Substitutions in an antibody Fv designed against ParE

The target is the plasmid stabilization system protein ParE from an unclassified Imperialibacter.

Target sequence (residues cited without a prefix): MTFEVVIKPDAERDISESAIWYEKKVTGLGRDFLDALETMFLRLETRPLIYQPRYKLVRMAKLKRFPFCVHFTIEKEKIIVHAVLHTKKSPRIWLKRQK

Starting Fv (heavy chain H: and light chain L:, each numbered sequentially): VH: QVQLQESGPGLVKPSETLSLTCTVSGGSISSSRYTWGWIRQPPGKGLEWIGSIYHGESIYYNPSLKSRVTISVDTSKNQFSLKMNSMTAADTAVYYCARLNHRGLGGILSPPRPDNYYWGQGTLVTVSS VL: QSALTQPPSVSGAPGQRVAISCTGSSANIGGGIVVHWYQQLPRTAPKLLIYGFGDRPSGVPDRFSGSQSGTSASLVITGLQPEDEADYFCQSFDVLERAVVFGTGTKVTVL

The predicted pose of the binder on its target:
């Protein structure tokens, strides 16, 4: 079964802000961050169930080379990405997005 | 495979509302993987993005046009539409609908497949008194 | 609305190399955002020519190549052919304006 990744607006903002931040620190690092996310999204499209639920069916996947986690749920054939947050940030941030 | 076709009036009077519809065949607008957008090109000039919509989720508008543009989706007819209020002569252009492949980021993350980018043939809209 | 800056025109003889620059800002190309390129023949819709980091769709000759670095991208045409005479547009996304941005366009003339 192949899943479809859907990025919610708040997660889109998370990604954009982080990519710009990294690129300002080191030229090319913003692109490296986006590449890592794309690799993760491709993995989620094929094997999302290897990431166990943490709370209210929300799952977390950590990027390989960056201290960020993708927070997502699975709805039928869709991977709903609610947030992309630094690993030190509280999970409560994305919980408020879940209304 | 996927085909997009614009339809609507070719002539609009100043101050009136433009209404265009894009009919999609060979694919579904319900897919949340794709973004569907409207782009225009004044005669002899460059391309201007008007706005884009995920099916039912996110709508992005060109900030310079945002106050007078609405984009909507009719999944039962596999169509998405553009309404633009208060048309002026400066709005005379070829209007294109397009499938733009991005995951809700307006193109920031692109899958590596070129078949995710399709344009309609375009329709000329003239604003004339 | 912001636009990506391109030279208005470039020209070359058949067989020559031409390059088209596309310059943006830290909010688009400079943030690592991918750049796509479109070819537009007269009175036709734009056609995707280069996507992502220089990938070509099936049917696009390998004489077309794209690259990006810093706040700029470049389209290079080697072995210029008469049929390459067209308008070329770059496209990216501006994350601050949350807007799709197109380049100003470059007319390629084959001498």
């Amino acid at each position: 079964m192949t899943f479809e990744v859907v990025i919610k607006p708040d997660a889109e903002r998370d990604i954009s802000e982080s990519a710009i931040w990294y690129e300002k620190k080191v030229t090319g690092l913003g692109r490296d961050f986006l590449d890592a996310l794309e690799t993760m999204f491709l993995r989620l499209e094929t094997r999302p169930l290897i990431y166990q639920p943490r709370y209210k069916l929300v799952r977390m996947a950590k990027l390989k080379r960056f201290p960020f986690c993708v927070h997502f749920t699975i709805e039928k054939e869709k991977i709903i990405v609610h947030a992309v947050l630094h690993t030190k940030k509280s999970p409560r941030i994305w919980l408020k997005r879940q209304k | 495979q996927v085909q997009l076709q614009e339809s609507g009036p070719g002539l609009v009077k100043p101050s009136e509302t433009l209404s265009l519809t894009c009919t999609v065949s060979g694919g579904s607008i319900s897919s949340s993987r794709y973004t569907w957008g409207w782009i225009r090109q004044p005669p002899g000039k460059g391309l201007e993005w008007i706005g884009s919509i995920y099916h039912g989720e996110s709508i992005y508008y060109n900030p310079s046009l945002k106050s007078r543009v609405t984009i909507s989706v009719d999944t039962s007819k596999n169509q998405f539409s553009l309404k633009m209020n208060s048309m002026t002569a400066a709005d005379t252009a070829v209007y294109y609908c397009a499938r733009l492949n991005h995951r809700g980021l307006g193109g920031i993350l692109s899958p590596p497949r070129p078949d995710n980018y399709y344009w309609g043939q375009g329709t000329l809209v003239t604003v004339s008194s | 609305q912001s636009a990506l800056t391109q030279p208005p025109s470039v020209s070359g003889a058949p067989g020559q190399r031409v390059a088209i620059s596309c310059t943006g800002s830290s909010a688009n190309i400079g943030g690592g955002i991918v750049v796509h390129w479109y070819q537009q023949l007269p009175r036709t819709a734009p056609k995707l020519l280069i996507y992502g980091f220089g990938d070509r769709p099936s049917g696009v000759p390998d004489r077309f190549s794209g690259s990006q670095s810093g706040t700029s991208a470049s389209l290079v045409i080697t072995g210029l052919q008469p049929e390459d005479e067209a308008d070329y547009f770059c496209q990216s996304f501006d994350v601050l304006e949350r807007a799709v941005v197109f380049g100003t366009g470059t007319k390629v003339t084959v001498l």

All structures and binding changes here are computed predictions, not measurements.

Variant 1. H:S58A + H:G104R + H:L105Y. In the parent, H:Ser58 grazes Pro9 and H:Gly104 grazes Glu12, while H:Leu105 in CDR-H3 rests against Glu12 and Ile15 and hydrogen-bonds to Glu12 through its backbone. The predicted consequence is that binding worsens. No reliable complex emerges, so the new contacts are unknown. Two larger neighboring side chains may crowd the loop against the target.

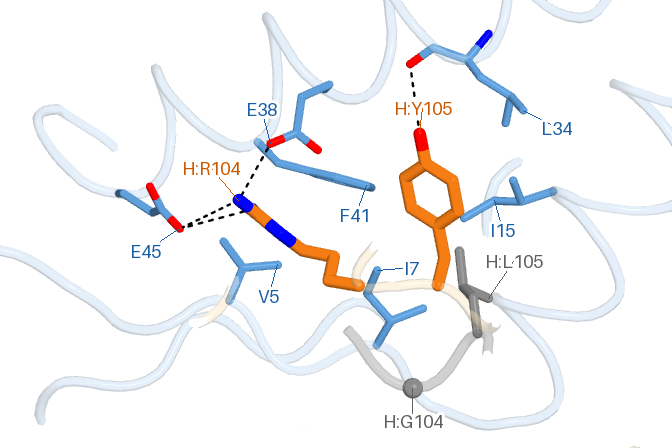
H:L105Y and H:G104R with Ile15, Glu38 and Phe41, showing old side chains in gray, new ones in orange and target residues in blue. Throughout, dashed lines are the polar contacts of just the one model drawn; the text counts only contacts that most of the models share.

Variant 2. H:S32D + H:G104V + H:S110H. H:Ser32 in CDR-H1 touches Val6 and makes a backbone hydrogen bond to Glu4; H:Gly104 and H:Ser110 skim Glu12 and Glu38. This combination tends to worsen modelled binding. The Fv's placement becomes uncertain. Aspartate beside Glu4 could be repelled, though either CDR-H3 substitution could also be responsible.

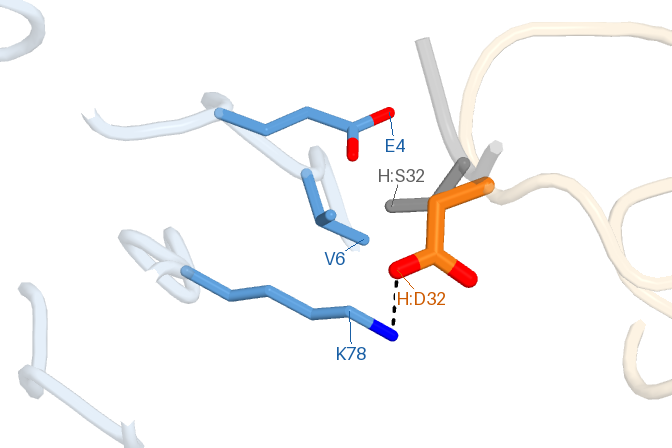
H:S32D with Glu4, Val6 and Lys78.

Variant 3. L:V95I + L:R98N. In CDR-L3, L:Val95 lies against Ser16 and Ile20, and L:Arg98 forms a salt bridge with Glu12 while sitting near the like-charged Arg13. Checked in silico, the pair looks like a wash and is not kept. The Fv shifts, bringing L:Ile95 against Arg13 and L:Asn98 just within reach of Pro9. CDR-H3 gains contacts, while CDR-H2 loses its bonds to Lys8 and Glu12. Relief of the repulsion from Arg13 may offset the lost salt bridge.

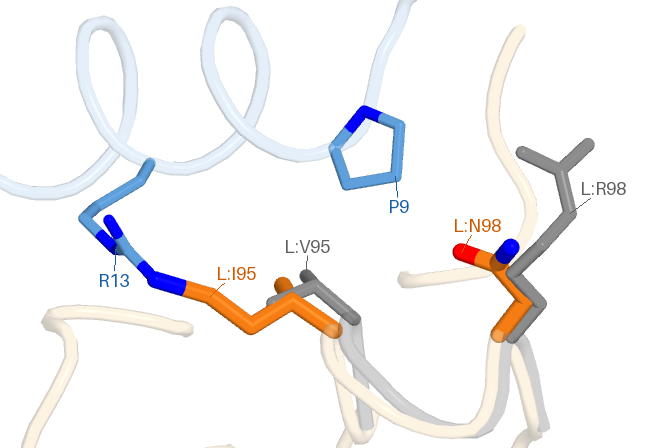
L:V95I and L:R98N with Pro9 and Arg13, the parent overlaid on the variant's pose.

Variant 4. H:S32F + H:G104K. The serine meets Glu4 and Val6 on a target strand, and the glycine lies lightly against Glu12. The resulting interface is plausibly less stable in the model. No dependable arrangement is found. Both replacements add considerable bulk where there may be little room.

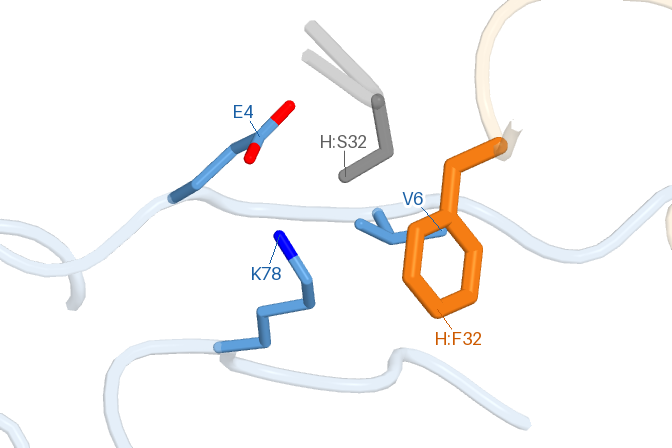
H:S32F with Glu4, Val6 and Lys78.

Variant 5. H:G104N + H:I108H + H:L109Q. Along CDR-H3, H:Gly104 brushes Glu12, H:Ile108 brushes Ser16 and Leu34, and H:Leu109 leans on Phe41. Predicted affinity is diminished versus the parent. The complex is too uncertain to read. Polar side chains probably suit Leu34 and Phe41 poorly, but the glycine is lost here too.

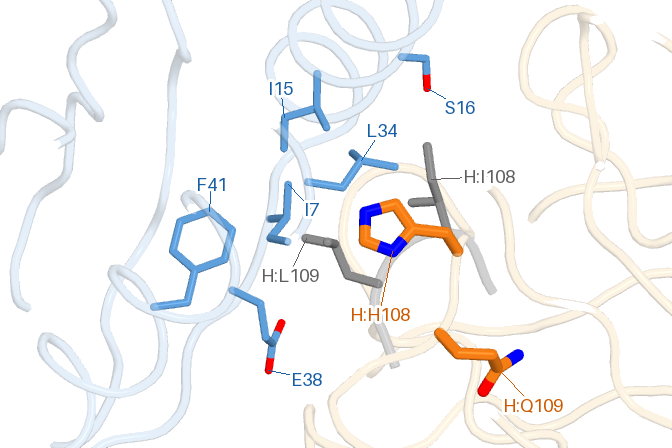
H:L109Q and H:I108H with Ser16, Leu34 and Phe41.

Variant 6. H:L105R + H:G106K. H:Leu105 contacts Glu12 and Ile15, whereas H:Gly106 has no persistent partner. The computed effect is weaker binding. The model cannot place the Fv with confidence. Although glutamates lie nearby, two long cations may be hard to fit where a leucine met the nonpolar Ile15.

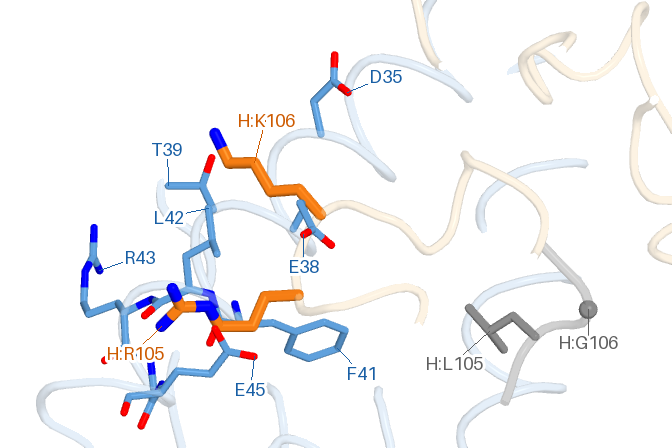
H:L105R and H:G106K with Glu38, Phe41 and Glu45, the variant overlaid on the parent's pose.

Variant 7. H:R33L + H:L105I. H:Arg33 touches Glu4 and pairs with Glu45; H:Leu105 sits against Glu12 and Ile15. These substitutions tend to leave predicted binding alone, and the parent stays. H:Leu33 finds no stable contact, and H:Ile105 keeps only the backbone bond to Glu12. The Fv moves, gaining contacts along Glu4, Val6 and Ile7 but losing others at Lys8, Glu12 and Ser16. The H:Arg33 salt bridge appears dispensable, perhaps because those gains compensate.

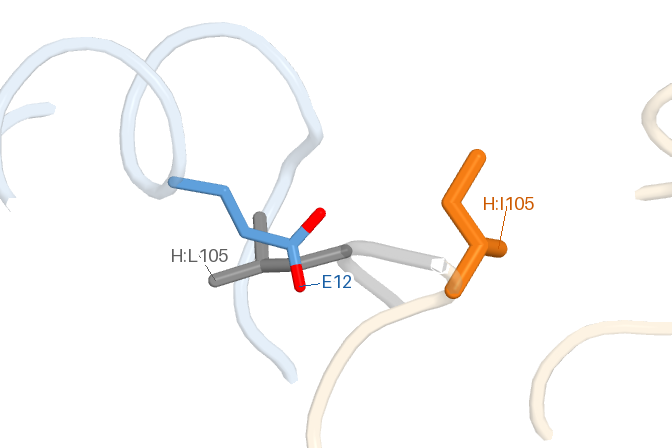
H:L105I with Glu12, the parent overlaid on the variant's pose.

Variant 8. H:S32N + H:Y54I + H:G104K. H:Ser32 meets Glu4 and Val6, H:Tyr54 in CDR-H2 only just reaches Ile7, and H:Gly104 skims Glu12. In silico this looks like a downgrade. No trustworthy binding mode results. Every replacement of H:Ser32 so far has accompanied a change at H:Gly104, so the serine's own importance is unresolved.

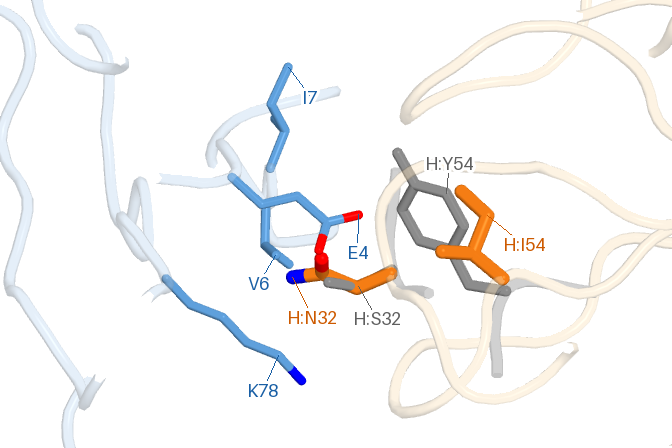
H:S32N and H:Y54I with Glu4, Val6 and Ile7, the variant overlaid on the parent's pose.

Variant 9. H:G104A + L:G31E. H:Gly104 grazes Glu12, and L:Gly31 in CDR-L1 lies loosely over Ala19, Glu23, Gly30, Arg31 and Leu34. The modelled interface is plausibly less stable afterward. Its geometry is left undetermined. L:Glu31 could crowd this helical surface or repel Glu23. Even alanine at H:104 comes with a loss, hinting that the loop needs glycine's small size or backbone freedom, though that substitution is never tested alone.

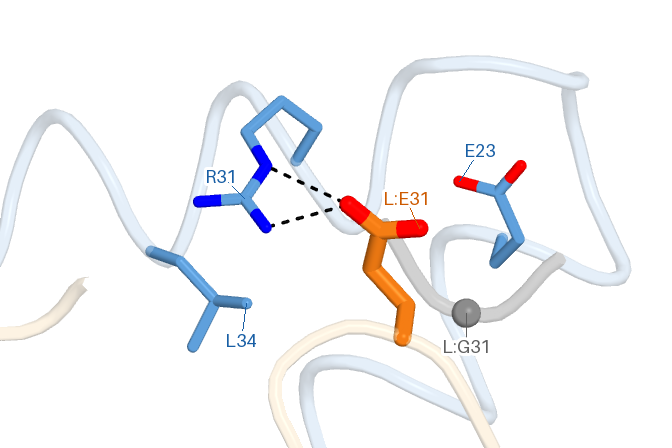
L:G31E with Glu23, Arg31 and Leu34.

Variant 10. H:S110A + L:V34I. H:Ser110 makes glancing contact with Glu38, and L:Val34 has no regular partner. Predicted affinity is retained, and the parent is unchanged. H:Ala110 loses touch with the target, while L:Ile34 just reaches Ser16 and Leu34. The Fv repositions, with H:Glu57 trading Lys8 for Lys78. Both substituted sites seem peripheral enough to accept modest changes.

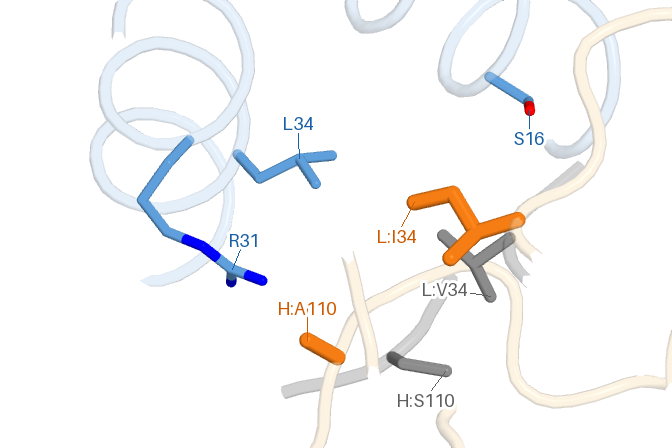
L:V34I and H:S110A with Ser16, Arg31 and Leu34, the parent overlaid on the variant's pose.

Variant 11. H:L105F + L:V34G. H:Leu105 offers side-chain contact with Glu12 and Ile15 plus its backbone bond; L:Val34 stands clear of the target. The calculation indicates that binding holds, and neither substitution is kept. H:Phe105 preserves the backbone bond alone, L:Gly34 remains uninvolved, and H:Ser32 and H:His55 add contacts with Glu4 and Val6. As with isoleucine, a different nonpolar residue at H:105 seems acceptable while that bond survives.

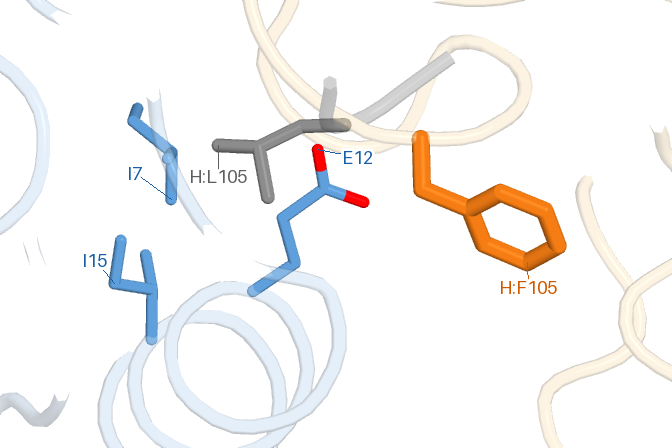
H:L105F with Ile7, Glu12 and Ile15.

Variant 12. H:R103K + L:I33L. H:Arg103 lies against Ile7 and forms salt bridges with both Glu38 and Glu45; L:Ile33 brushes Leu34. This conservative pair tends to worsen computed binding. The Fv has no well-defined position. Lysine keeps the charge but lacks the broad guanidinium group that probably spans the two glutamates, although L:I33L may contribute.

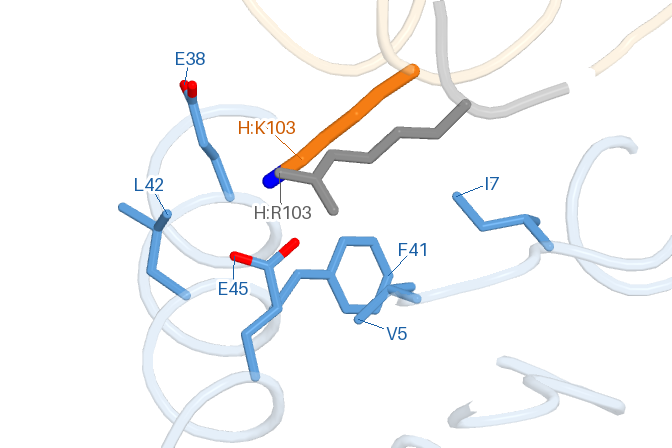
H:R103K with Ile7, Glu38 and Glu45.

Variant 13. L:G30N + L:R98M. L:Gly30 skims Glu23, and L:Arg98 pairs with Glu12 close to Arg13. Checked in silico, this looks like an upgrade, and it becomes the parent. In a shifted complex, L:Asn30 meets Ile20 and L:Met98 lies across Pro9, Asp10 and Arg13. H:Arg103 gains a backbone-to-backbone bond with Ile7, while H:Tyr60 exchanges its Glu12 bond for contact with Pro9. Methionine plausibly removes the repulsion while covering more surface than asparagine did, but the two substitutions share the credit.

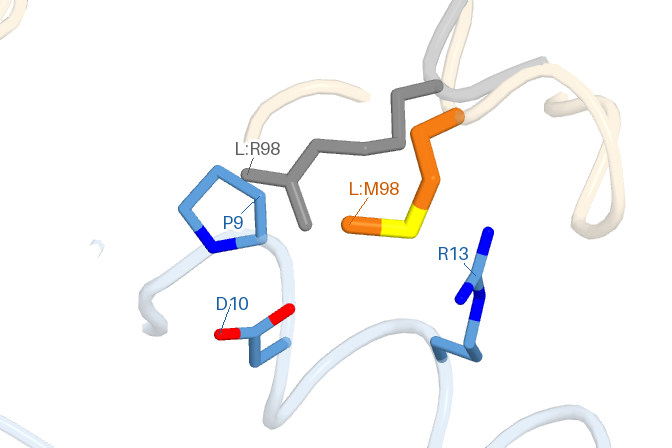
L:R98M with Pro9, Asp10 and Arg13, the parent overlaid on the variant's pose.

Variant 14. L:G32P + L:M98Q. L:Gly32 lightly touches Ser16, Ala19 and Ile20; L:Met98 covers Pro9, Asp10 and Arg13. The predicted interface is plausibly far more stable, and both substitutions carry forward. L:Pro32 nestles against Ala19, Glu23 and Gly30. L:Gln98 lies along Arg13 and hydrogen-bonds to it and to the Pro9 backbone. L:Gly31 gains a backbone bond to Arg31 and H:Tyr60 regains Glu12, although the backbone bonds from H:Arg103 to Ile7 and H:Ile108 to Glu12 disappear. Proline may stiffen CDR-L1 while filling a shallow patch, and glutamine likely adds polar bonding without a repelling charge.

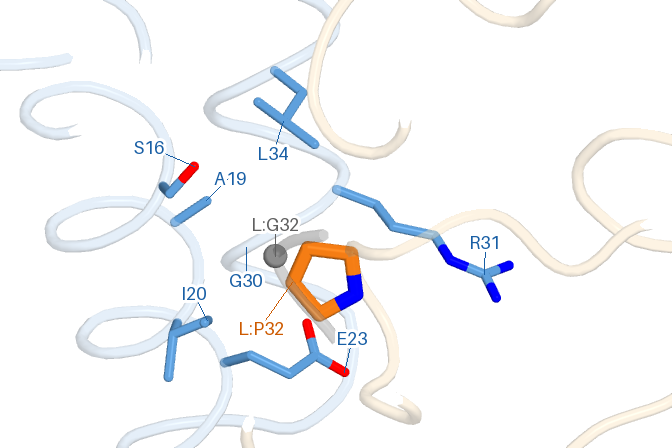
L:G32P with Ala19, Glu23 and Gly30.

Variant 15. H:I108V + L:Q98R. H:Ile108 now rests against Ser16 and Leu34, and L:Gln98 bonds to Pro9 and Arg13. Predicted affinity is greatly diminished versus the parent. The shorter H:Val108 reaches Ser16 but not Leu34. L:Arg98 recovers the Glu12 salt bridge but forfeits glutamine's hydrogen bonds, and H:Tyr60 loses its bond to Glu12. The salt bridge seems a poor exchange, though the lost nonpolar contact may matter too.

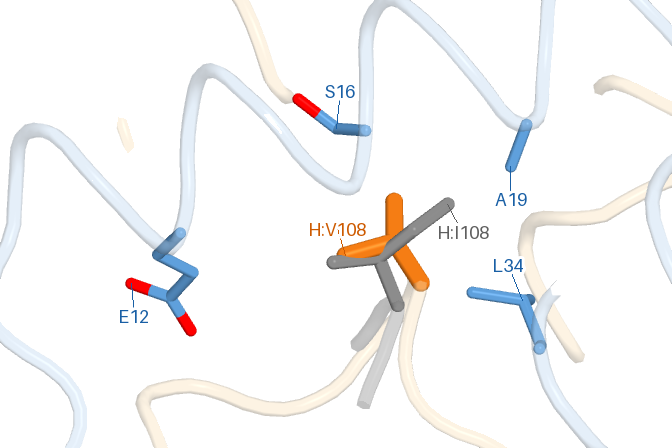
H:I108V with Ser16, Ala19 and Leu34.

Variant 16. H:L105K + L:G31Y. Both original residues make backbone hydrogen bonds, H:Leu105 to Glu12 and L:Gly31 to Arg31. The computed consequence is that binding worsens sharply. No credible complex is obtained. Tyrosine may not fit where the CDR-L1 backbone approaches the helix, and another cation at H:105 may disturb CDR-H3.

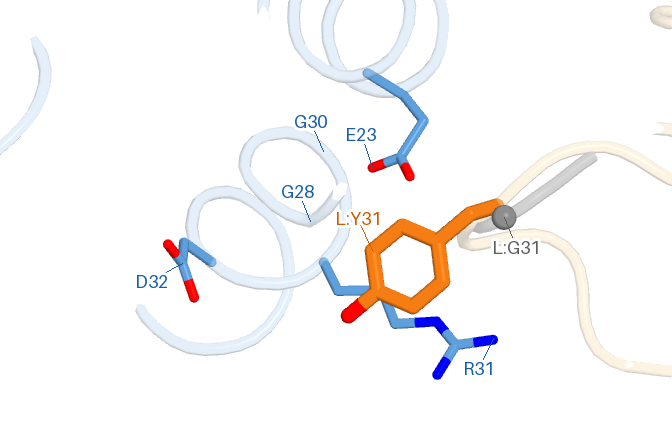
L:G31Y with Glu23, Gly30 and Arg31, the variant overlaid on the parent's pose.

Variant 17. H:Y60M + H:L105R + H:L109N. H:Tyr60 touches Pro9 and bonds to Glu12, H:Leu105 bonds to Glu12 through its backbone, and H:Leu109 contacts Ile15. This set tends to worsen modelled binding by a large margin. H:Met60 disengages and H:Asn109 merely grazes Leu34. H:Arg105 contacts Ile7 and Phe41 and pairs with Glu38, leaving Glu12 behind. The H:Glu57 salt bridge to Lys8 and the L:Gln98 hydrogen bonds also vanish. The new ion pair apparently cannot repay such widespread losses.

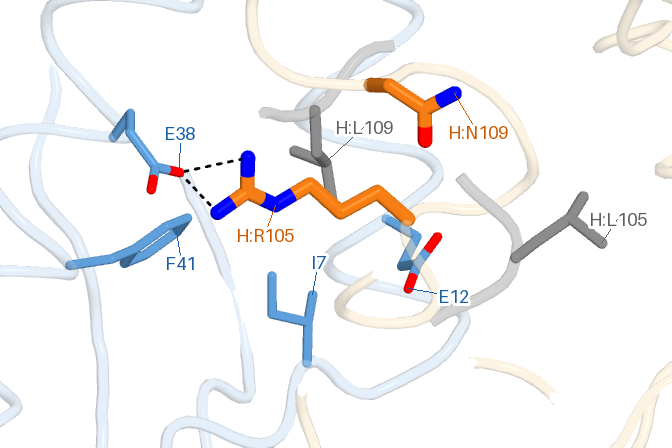
H:L105R and H:L109N with Glu12, Glu38 and Phe41, the parent overlaid on the variant's pose.

Variant 18. H:H55N + H:S58D + L:L96R. H:Ser58 touches Pro9, while H:His55 and L:Leu96 have no lasting contacts. In silico this looks like an upgrade, and all three are kept. H:Asn55 meets Val6 and hydrogen-bonds to Lys78. H:Asp58 lies against Lys8 and Pro9, forming a salt bridge with Lys8. L:Arg96 makes a backbone bond to Arg13, and H:Tyr54 now rests against Ile7 and bonds to its backbone. An amide and a carboxylate plausibly complement the two lysines; the contacts do not explain what the arginine side chain adds.

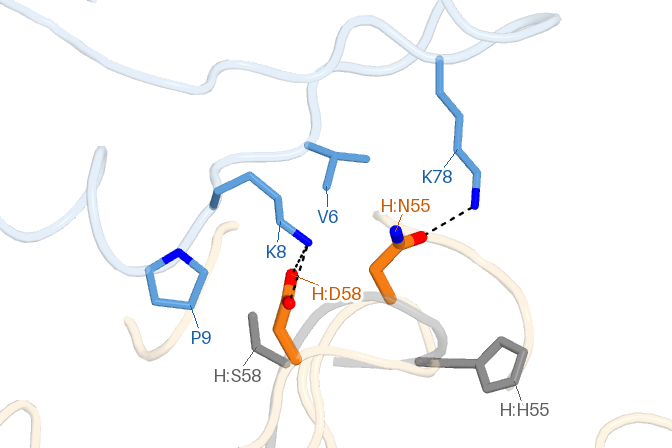
H:S58D and H:H55N with Val6, Lys8, Pro9 and Lys78.

Variant 18 is the best design overall, with a confidently modelled interface and predicted binding far better than the start. It carries H:H55N + H:S58D + L:G30N + L:G32P + L:L96R + L:R98Q.

Final sequence: VH: QVQLQESGPGLVKPSETLSLTCTVSGGSISSSRYTWGWIRQPPGKGLEWIGSIYNGEDIYYNPSLKSRVTISVDTSKNQFSLKMNSMTAADTAVYYCARLNHRGLGGILSPPRPDNYYWGQGTLVTVSS VL: QSALTQPPSVSGAPGQRVAISCTGSSANINGPIVVHWYQQLPRTAPKLLIYGFGDRPSGVPDRFSGSQSGTSASLVITGLQPEDEADYFCQSFDVREQAVVFGTGTKVTVL

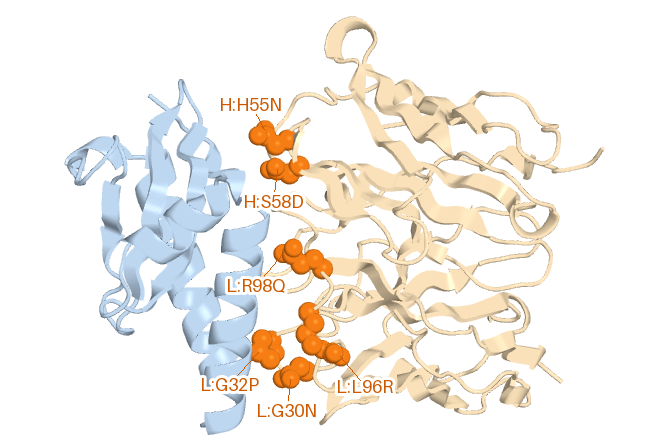
The whole final complex, with the target pale blue, the Fv pale orange and side chains that differ from the start as orange spheres.

Against ParE, the predictions favor a CDR-H3 with arginine at H:103 to bridge Glu38 and Glu45, glycine at H:104, and backbone bonds from H:105 and H:106 to Glu12. Nonpolar H:Ile108 and H:Leu109 cover Ile15, Leu34 and Phe41. In CDR-H2, they favor acids at H:57 and H:58 for Lys8, an amide at H:55 for Lys78, and tyrosines at H:54 and H:60 that combine surface contact with hydrogen bonds to Ile7 and Glu12. On the light chain, they favor glycine at L:31 and proline at L:32 against the helices, and neutral glutamine at L:98 beside Pro9 and Arg13.

The predictions disfavor side chains at H:104 or L:31, cations at H:105 or L:98, and polar or shortened residues at H:108 and H:109. Because every variant combines substitutions, these preferences for individual positions remain inferences.